# Shaping a nanobody against RsfS

The starting design is a nanobody modelled against a helix and a neighbouring strand of the bacterial ribosomal silencing factor RsfS. Every structure and binding effect here is a computer model's estimate, not a measurement.

Target: MKTLDIVETIYFGLLERKAEDITILDVSKVSSVADYFVLAHTNSERGVRALADSILKELKDELSIRIRVEGLSDGDWIVLDLGDILIHIFHRKTRAYFQLESLWEDASIIHIGE

Starting nanobody: QVQLVESGGGLVQAGGSLRLSCAASGFTFDPLAAHWYRQAPGKEREWVAAISRSNGKTHYADSVKGRFTISRDNAKNTVYLQMNSLKPEDTAVYYCNVIELSSSGPTEDYWGQGTQVTVSS

Co-folded model of the target and the binder:
């Protein structure tokens, strides 16, 4: 399965689970560790954990791929690491504070997570 | 630059049908996903349906499953929403939205101006 097909699976999985402000960043030109970031948020810590758990289960069931999980116990910001794709699931407040997607400006190389 | 224009809205009796169109103007595009959203007066905008870029896989909100069908015609750069068995609660402004991958940044999204659908009882 191609990387973009996996990104589409993630996007629609998030959409159907009512994740908010789903954003996909093509970071292949500015990152050596991933090709895509997928960002989304929800409004409660329990919601963040539930969304992450649900997406993780779907991806493991459908794709049989290794997925590393960071931040699951906190409920503020969870990362699902699929290698070429990093999924960032935020609490709304945490996303607003970090503004990761605003690091993408014009023509400059931008180091996410710097 | 892509511009989206919705059409096909109007007044219809409950149980009736309407077909909404969302035409891109200016040039051909190949969006990652196209969506229909709706917003009733005094309510938050809600997602209705989506169609994927790949093989046209479709996705629907529970409230419209079995009644609405999203489709697209790539030759005409147009996305459609066929709405059957309309109910008064379907009354809303319907918006077309597409998202597109940027070559080096966040997904770009584009919205139309909306088309009014009114379902009378």
């Amino acid at each position: 399965m191609k990387t973009l097909d996996i990104v589409e699976t993630i996007y629609f999985g998030l959409l159907e689970r009512k994740a908010e402000d789903i954003t996909i960043l093509d970071v292949s030109k500015v990152s050596s560790v991933a090709d895509y970031f997928v960002l989304a948020h929800t409004n409660s810590e329990r919601g963040v954990r539930a969304l992450a758990d649900s997406i993780l289960k779907e991806l493991k069931d459908e794709l049989s791929i290794r997925i590393r999980v960071e931040g699951l116990s906190d409920g503020d910001w969870i990362v699902l690491d699929l290698g070429d794709i990093l999924i960032h699931i935020f609490h709304r407040k945490t996303r607003a504070y970090f503004q990761l997607e605003s690091l993408w400006e014009d023509a400059s190389i931008i180091h996410i997570g710097e | 630059q892509v511009q989206l224009v919705e059409s096909g809205g109007g007044l219809v009796q409950a149980g009736g049908s309407l077909r909404l169109s969302c035409a891109a103007s200016g040039f051909t595009f190949d969006p990652l996903a196209a969506h229909w959203y709706r917003q009733a007066p005094g309510k938050e905008r809600e997602w209705v349906a989506a169609i994927s870029r790949s093989n046209g896989k479709t996705h629907y909100a529970d409230s419209v499953k079995g009644r609405f069908t999203i489709s697209r015609d790539n030759a005409k750069n147009t996305v459609y929403l066929q709405m059957n068995s309309l109910k008064p609660e379907d009354t809303a402004v319907y918006y077309c939205n597409v998202i597109e991958l940027s070559s080096s940044g966040p997904t770009e999204d584009y919205w139309g101006q909306g088309t009014q659908v009114t379902v009378s009882s």

Numbering is sequential along each chain, with no antibody scheme. On the helix, the binder's L32 and S54 meet target E8, while H35 and I99 meet Y11. Binder A33, A50, S52 and H59 surround target F12, H59 hydrogen-bonds to E16, and framework W47 covers L15. In CDR3, G105 and T107 pair with the strand's backbone at D26 and I24, P106 rests on L25, and L101 touches L4 and I24.

Each step edits the parent sequence, the best binder so far.

## 1. S103P

Problem: What does S103P do in CDR3?

Solution: It is predicted to strengthen binding and joins the parent sequence. Serine grazes target D26 and K29, and proline only D26, so contacts do not explain the gain. Proline may stiffen the loop in a useful shape.

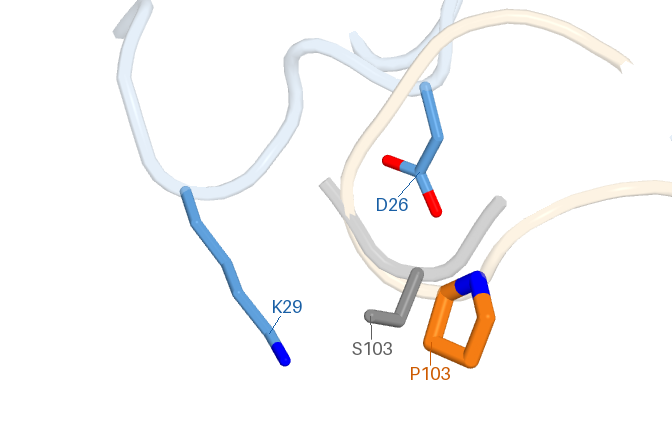
S103P beside target D26 and K29, with the old side chain gray, the new one orange and target residues blue. Here and below, any dashes link polar atoms that lie close in one sampled model; the description keeps to bonds found in a majority of the models.

## 2. G105Y

Problem: How does G105Y in CDR3 fare?

Solution: Predicted affinity decreases sharply, and the edit is dropped. Glycine lies lightly against target I24, L25, D26 and W104, whereas the tyrosine variant has no reliable placement. A side chain may disturb this close approach to the strand.

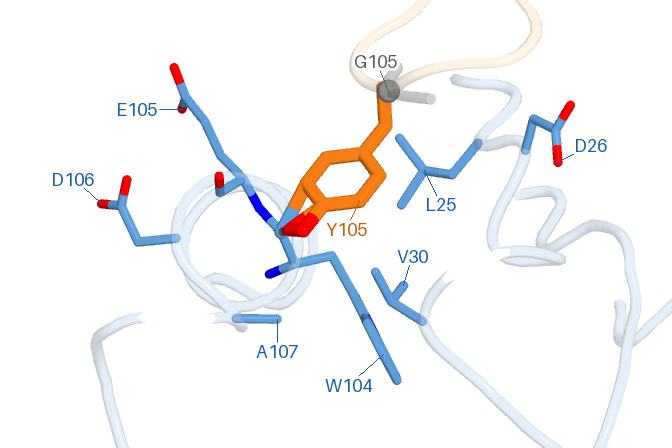
G105Y with target L25, D26, V30 and W104 to A107.

## 3. L32P

Problem: What follows from L32P in CDR1?

Solution: It is predicted to weaken binding greatly and is discarded. Leucine rests on target E8, but with proline the model finds no convincing complex. A second proline directly after binder P31 may distort the loop.

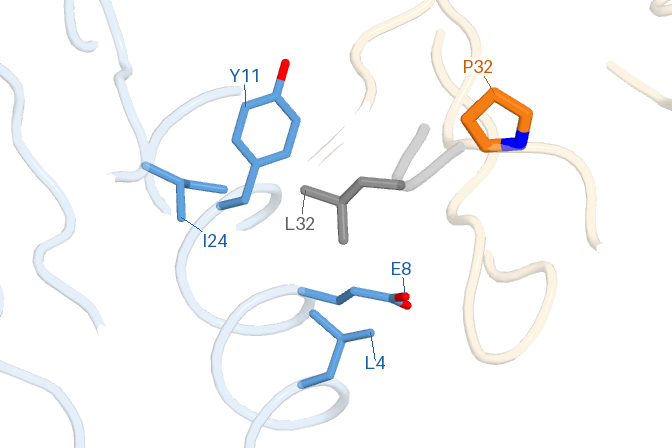
L32P, overlaid on the parent's pose, with target L4, E8, Y11 and I24.

## 4. G105V

Problem: What about G105V?

Solution: This edit is predicted to diminish binding severely, so glycine stays. Its approach to the target strand gives way to an uncertain docking. Valine branches next to the backbone and may restrict the loop's bend.

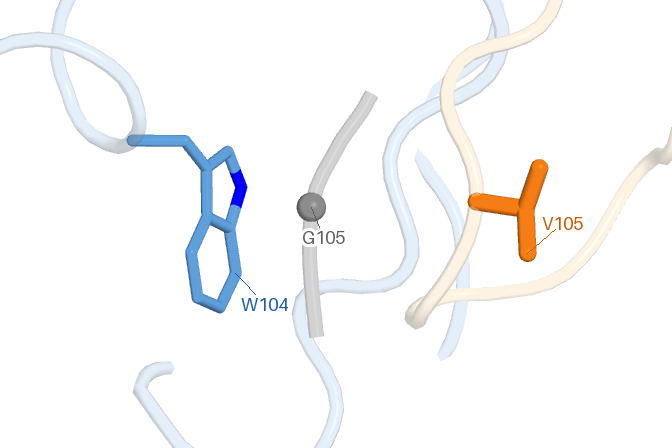
G105V, overlaid on the parent's pose, near target W104.

## 5. S102R

Problem: Does S102R in CDR3 matter?

Solution: Predicted affinity is essentially unchanged, and the parent sequence stands. Both side chains only brush target D26, and arginine forms no salt bridge despite the opposite charge.

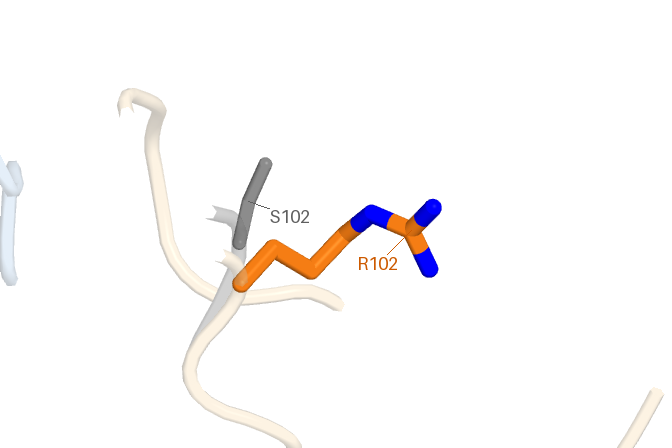
S102R, with no target residue close enough to draw.

## 6. L32W, H35Y, L101G, S104R

Problem: How do L32W, H35Y, L101G and S104R act together?

Solution: Predicted affinity decreases, and none is kept. The binder docks differently, giving up the contacts of L32 with target E8, H35 with Y11, and L101 with L4 and I24. Instead, W32 meets target W77, H88, L100 and W104, Y35 hydrogen-bonds to the F98 backbone, and R104 forms a salt bridge with D81. Plausible new contacts need not make a better interface.

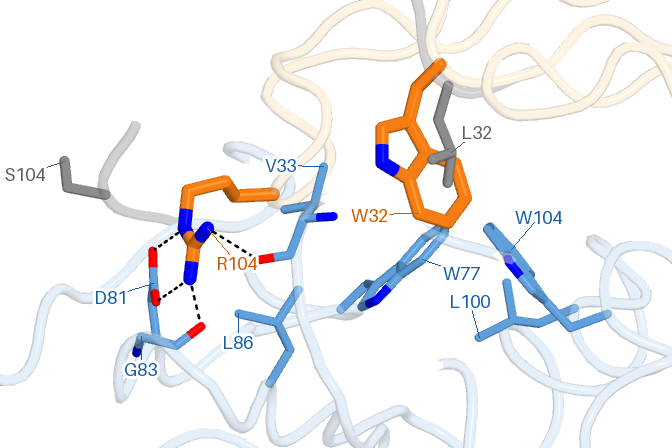
S104R and L32W, with the old binder overlaid on the new pose, near target V33, W77, D81 and W104.

## 7. H59F

Problem: What is the effect of H59F in CDR2?

Solution: It is predicted to weaken binding markedly and is set aside. Histidine touches target F12 and hydrogen-bonds to E16, while the variant lacks a dependable pose. Phenylalanine cannot make that bond, and its larger ring may offer nothing in return.

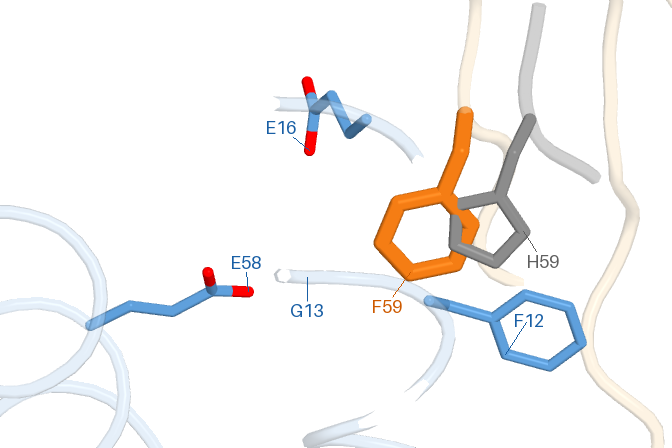
H59F with target F12, G13, E16 and E58.

## 8. G105S

Problem: How does G105S compare with the parent sequence?

Solution: Predicted affinity falls steeply, and glycine remains. Even serine leaves the fit along target I24 to D26 unresolved. With tyrosine and valine, this suggests a need for glycine's backbone freedom or its lack of a side chain.

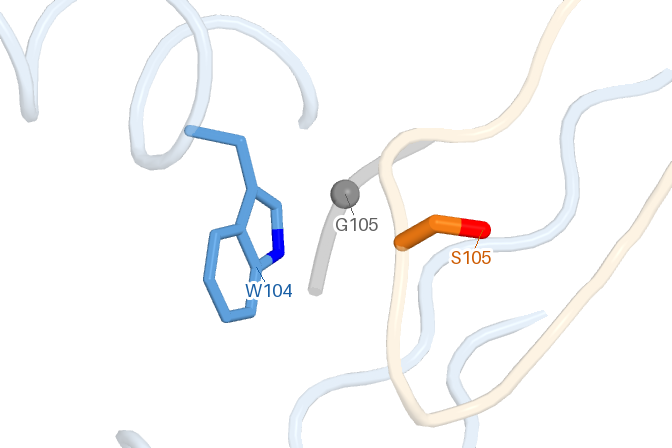
G105S, overlaid on the parent's pose, beside target W104.

## 9. L32V, S52T, S102R, P106F

Problem: What comes of combining L32V, S52T, S102R and P106F?

Solution: The set is predicted to diminish binding greatly and is dropped, with no credible complex emerging. In the parent, L32 touches target E8, S52 hydrogen-bonds to E8 beside F12, and P106 rests on L25 and W104. S102R is neutral alone, so suspicion falls on the others without singling one out.

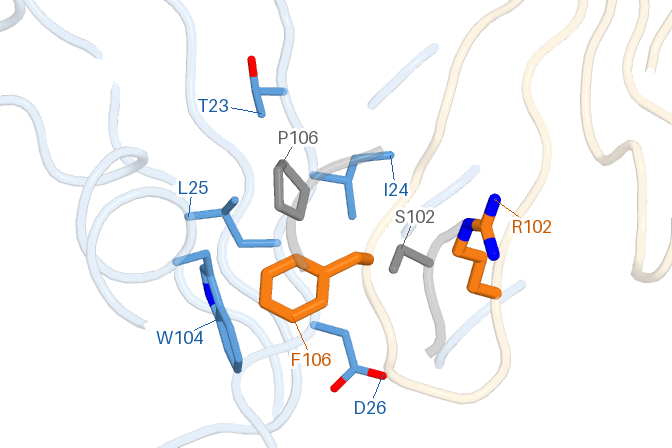
P106F and S102R, overlaid on the parent's pose, with target T23 to D26 and W104.

## 10. H35F, I99T, L101I, P106D

Problem: How do H35F, I99T, L101I and P106D fare?

Solution: Predicted affinity decreases drastically, so the parent sequence stays. The binder's placement becomes doubtful. H35F removes a hydrogen bond to target Y11, I99T puts a polar group beside that ring, L101I reshapes the contact with L4 and I24, and P106D brings charge to hydrophobic L25. Any could contribute.

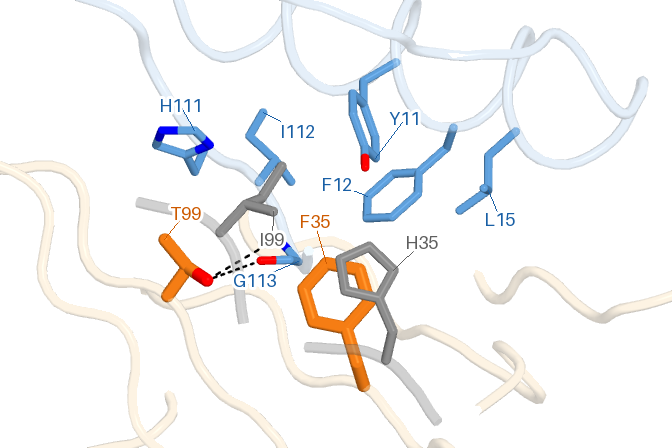
H35F and I99T with target Y11, F12, L15 and H111 to G113.

## 11. A50T

Problem: What does A50T do in CDR2?

Solution: It is predicted to weaken binding substantially and is rejected. Alanine sits against target F12, but the threonine variant settles into no trustworthy arrangement. There may be little room beside the ring.

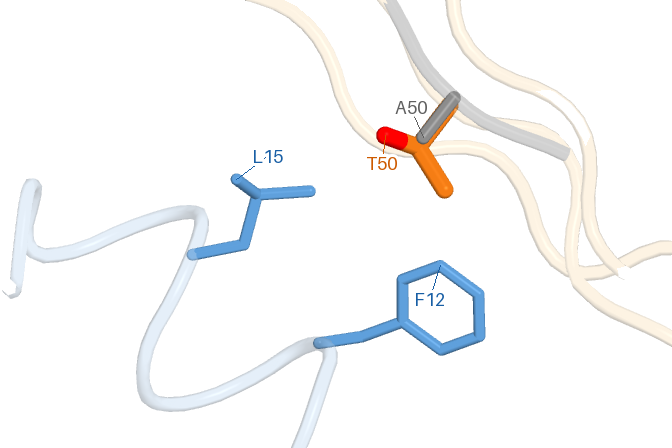
A50T, overlaid on the parent's pose, with target F12 and L15.

## 12. S54N

Problem: And S54N, also in CDR2?

Solution: Predicted affinity drops sharply, and the edit is not kept. Serine hydrogen-bonds to target E8, whereas asparagine leaves the docking uncertain. Its amide can donate hydrogen bonds too, but perhaps with the wrong geometry here.

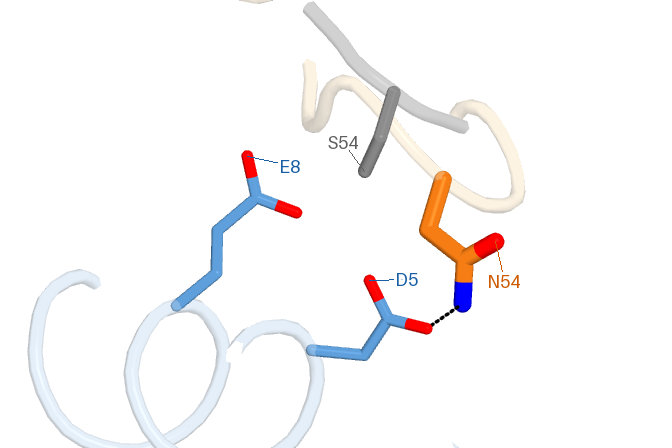
S54N near target D5 and E8.

## 13. S52R, L101F, S104T, G105F

Problem: What happens with S52R, L101F, S104T and G105F?

Solution: Together they are predicted to diminish binding severely and are discarded. No reliable pose remains. Bulkier residues replace S52 at target E8 and F12, and L101 at L4 and I24. Earlier steps suggest that losing G105 could suffice, though it is not isolated here.

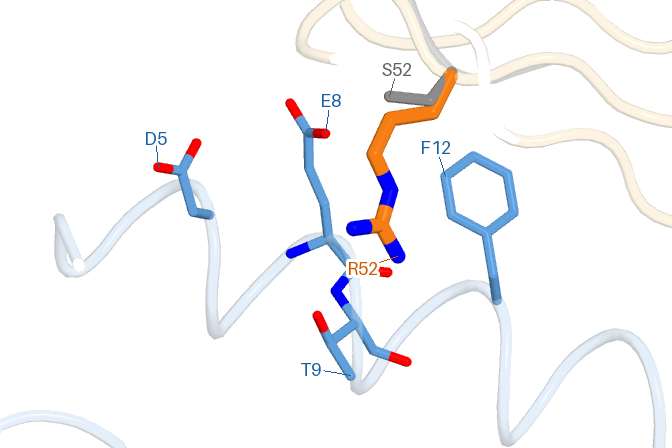
S52R, overlaid on the parent's pose, with target D5, E8, T9 and F12.

## 14. P103R

Problem: How does P103R affect the design?

Solution: Predicted affinity decreases greatly, and proline stays. It only skims target D26, yet the arginine variant cannot be placed with confidence. As in step 1, loop shape is a likelier explanation than direct contact.

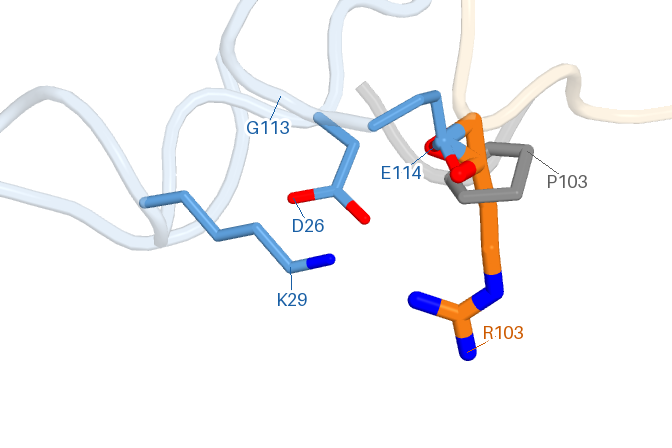
P103R with target D26, K29, G113 and E114.

## 15. S104G

Problem: What does S104G do in CDR3?

Solution: It is predicted to boost binding and enters the parent sequence. Serine brushes target W104, and glycine brushes D26 instead. Such faint contacts explain little, but glycine may let the loop turn more easily toward the strand.

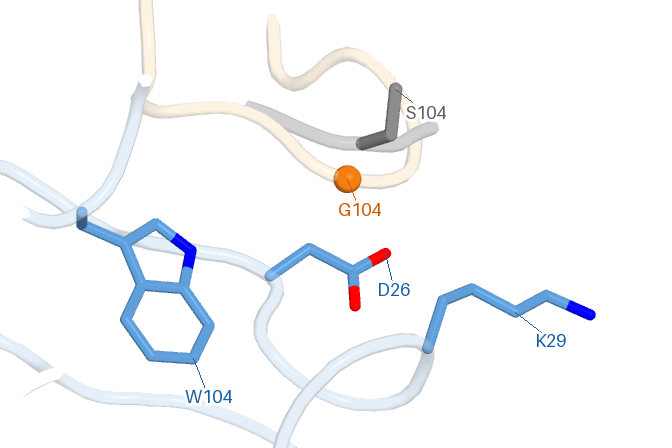
S104G with target D26, K29 and W104.

## 16. A50Y, L101W, G104N, P106I

Problem: What results from A50Y, L101W, G104N and P106I?

Solution: The group is predicted to weaken binding drastically and is dropped, yielding no convincing complex. Large rings replace A50 at target F12 and L101 at I24, while CDR3 loses G104 near D26 and P106 against L25 and E105. Crowding and altered loop shape are both plausible.

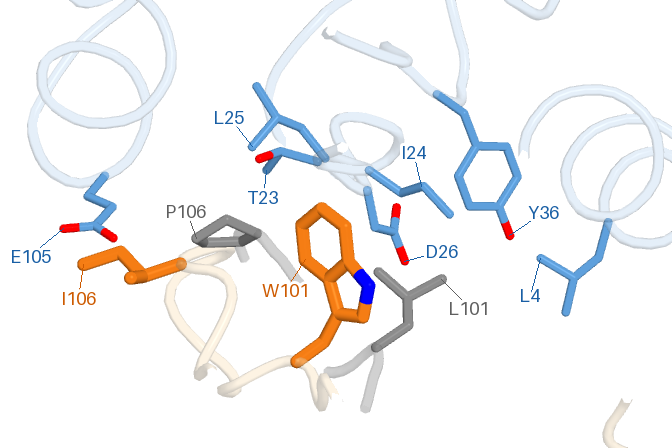
L101W and P106I, overlaid on the parent's pose, with target L4, T23 to D26, Y36 and E105.

## 17. A33F, S54R, N55T, H59I

Problem: How do A33F, S54R, N55T and H59I act together?

Solution: Predicted affinity increases, and all four join the parent sequence. F33 spans target E8, Y11 and F12, where alanine reaches only F12. R54 trades serine's hydrogen bond for salt bridges with D5 and E8, and touches L4. T55 hydrogen-bonds to E8, whereas asparagine has no steady contact. I59 gives up E16 and covers F12 and L15.

Elsewhere, binder K57 gains contact with F12 and G104 a backbone hydrogen bond to D26, while L32 leaves E8 and A50 leaves F12. Better coverage of the helix's hydrophobic and acidic residues may explain the gain, but no single edit can be credited.

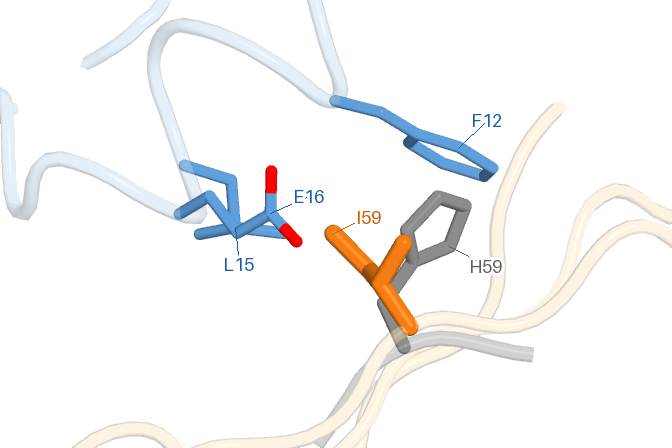
H59I with target F12, L15 and E16.

## 18. T55K

Problem: What does T55K do in CDR2?

Solution: It is predicted to diminish binding greatly, so threonine stays. Threonine nestles against target E8 and hydrogen-bonds to it, while lysine leaves the pose in doubt. With binder R54 already pairing with the nearby acids, another long, positive side chain may compete with it.

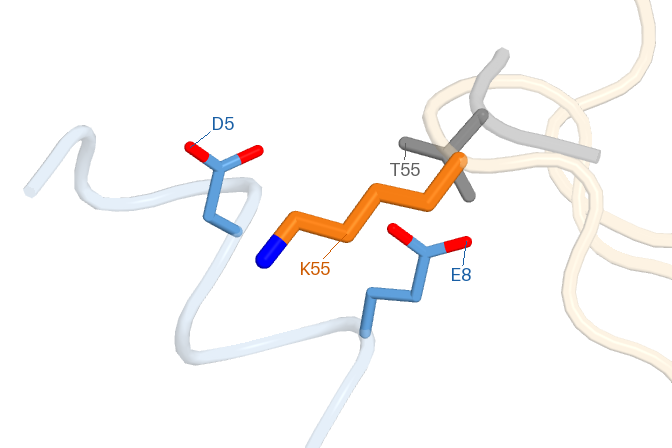
T55K beside target D5 and E8.

## What RsfS wants from a binder

The best design comes from step 17 and carries A33F, S54R, N55T, H59I, S103P and S104G. It is predicted to bind far more strongly than the start, with moderate confidence in the modelled interface.

Final nanobody: QVQLVESGGGLVQAGGSLRLSCAASGFTFDPLFAHWYRQAPGKEREWVAAISRRTGKTIYADSVKGRFTISRDNAKNTVYLQMNSLKPEDTAVYYCNVIELSPGGPTEDYWGQGTQVTVSS

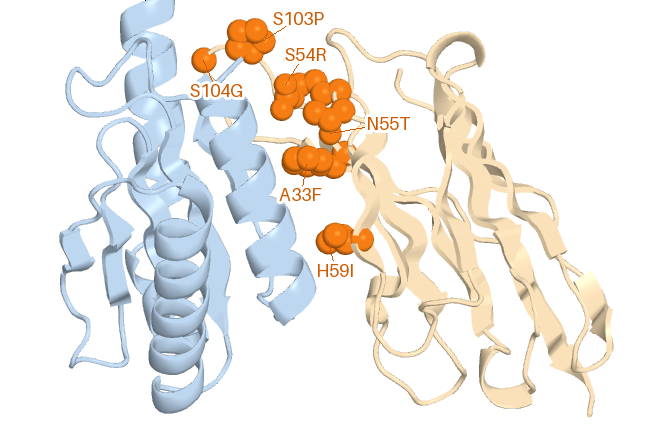
The final complex, with the target pale blue, the binder pale orange and side chains that differ from the start as orange spheres.

On the helix, the predictions favor hydrophobic cover for target Y11, F12 and L15 from binder F33, W47 and I59, with H35 hydrogen-bonding to Y11. Acidic D5 and E8 suit arginine at binder position 54, with small hydroxyl side chains at 52 and 55 bonding to E8. The residues at 33, 54, 55 and 59 are supported as a set.

On the strand, they favor backbone pairing with target I24 and D26, flanked by nonpolar contacts from binder L101 and P106. Proline at 103 and glycines at 104 and 105 appear to shape CDR3 for this.

They disfavor side chains at binder position 105, proline at 32, threonine at 50, asparagine at 54 and phenylalanine at 59. Positive charge needs precise placement: arginine adds nothing at 102, and both arginine at 103 and lysine at 55 are predicted to weaken binding greatly.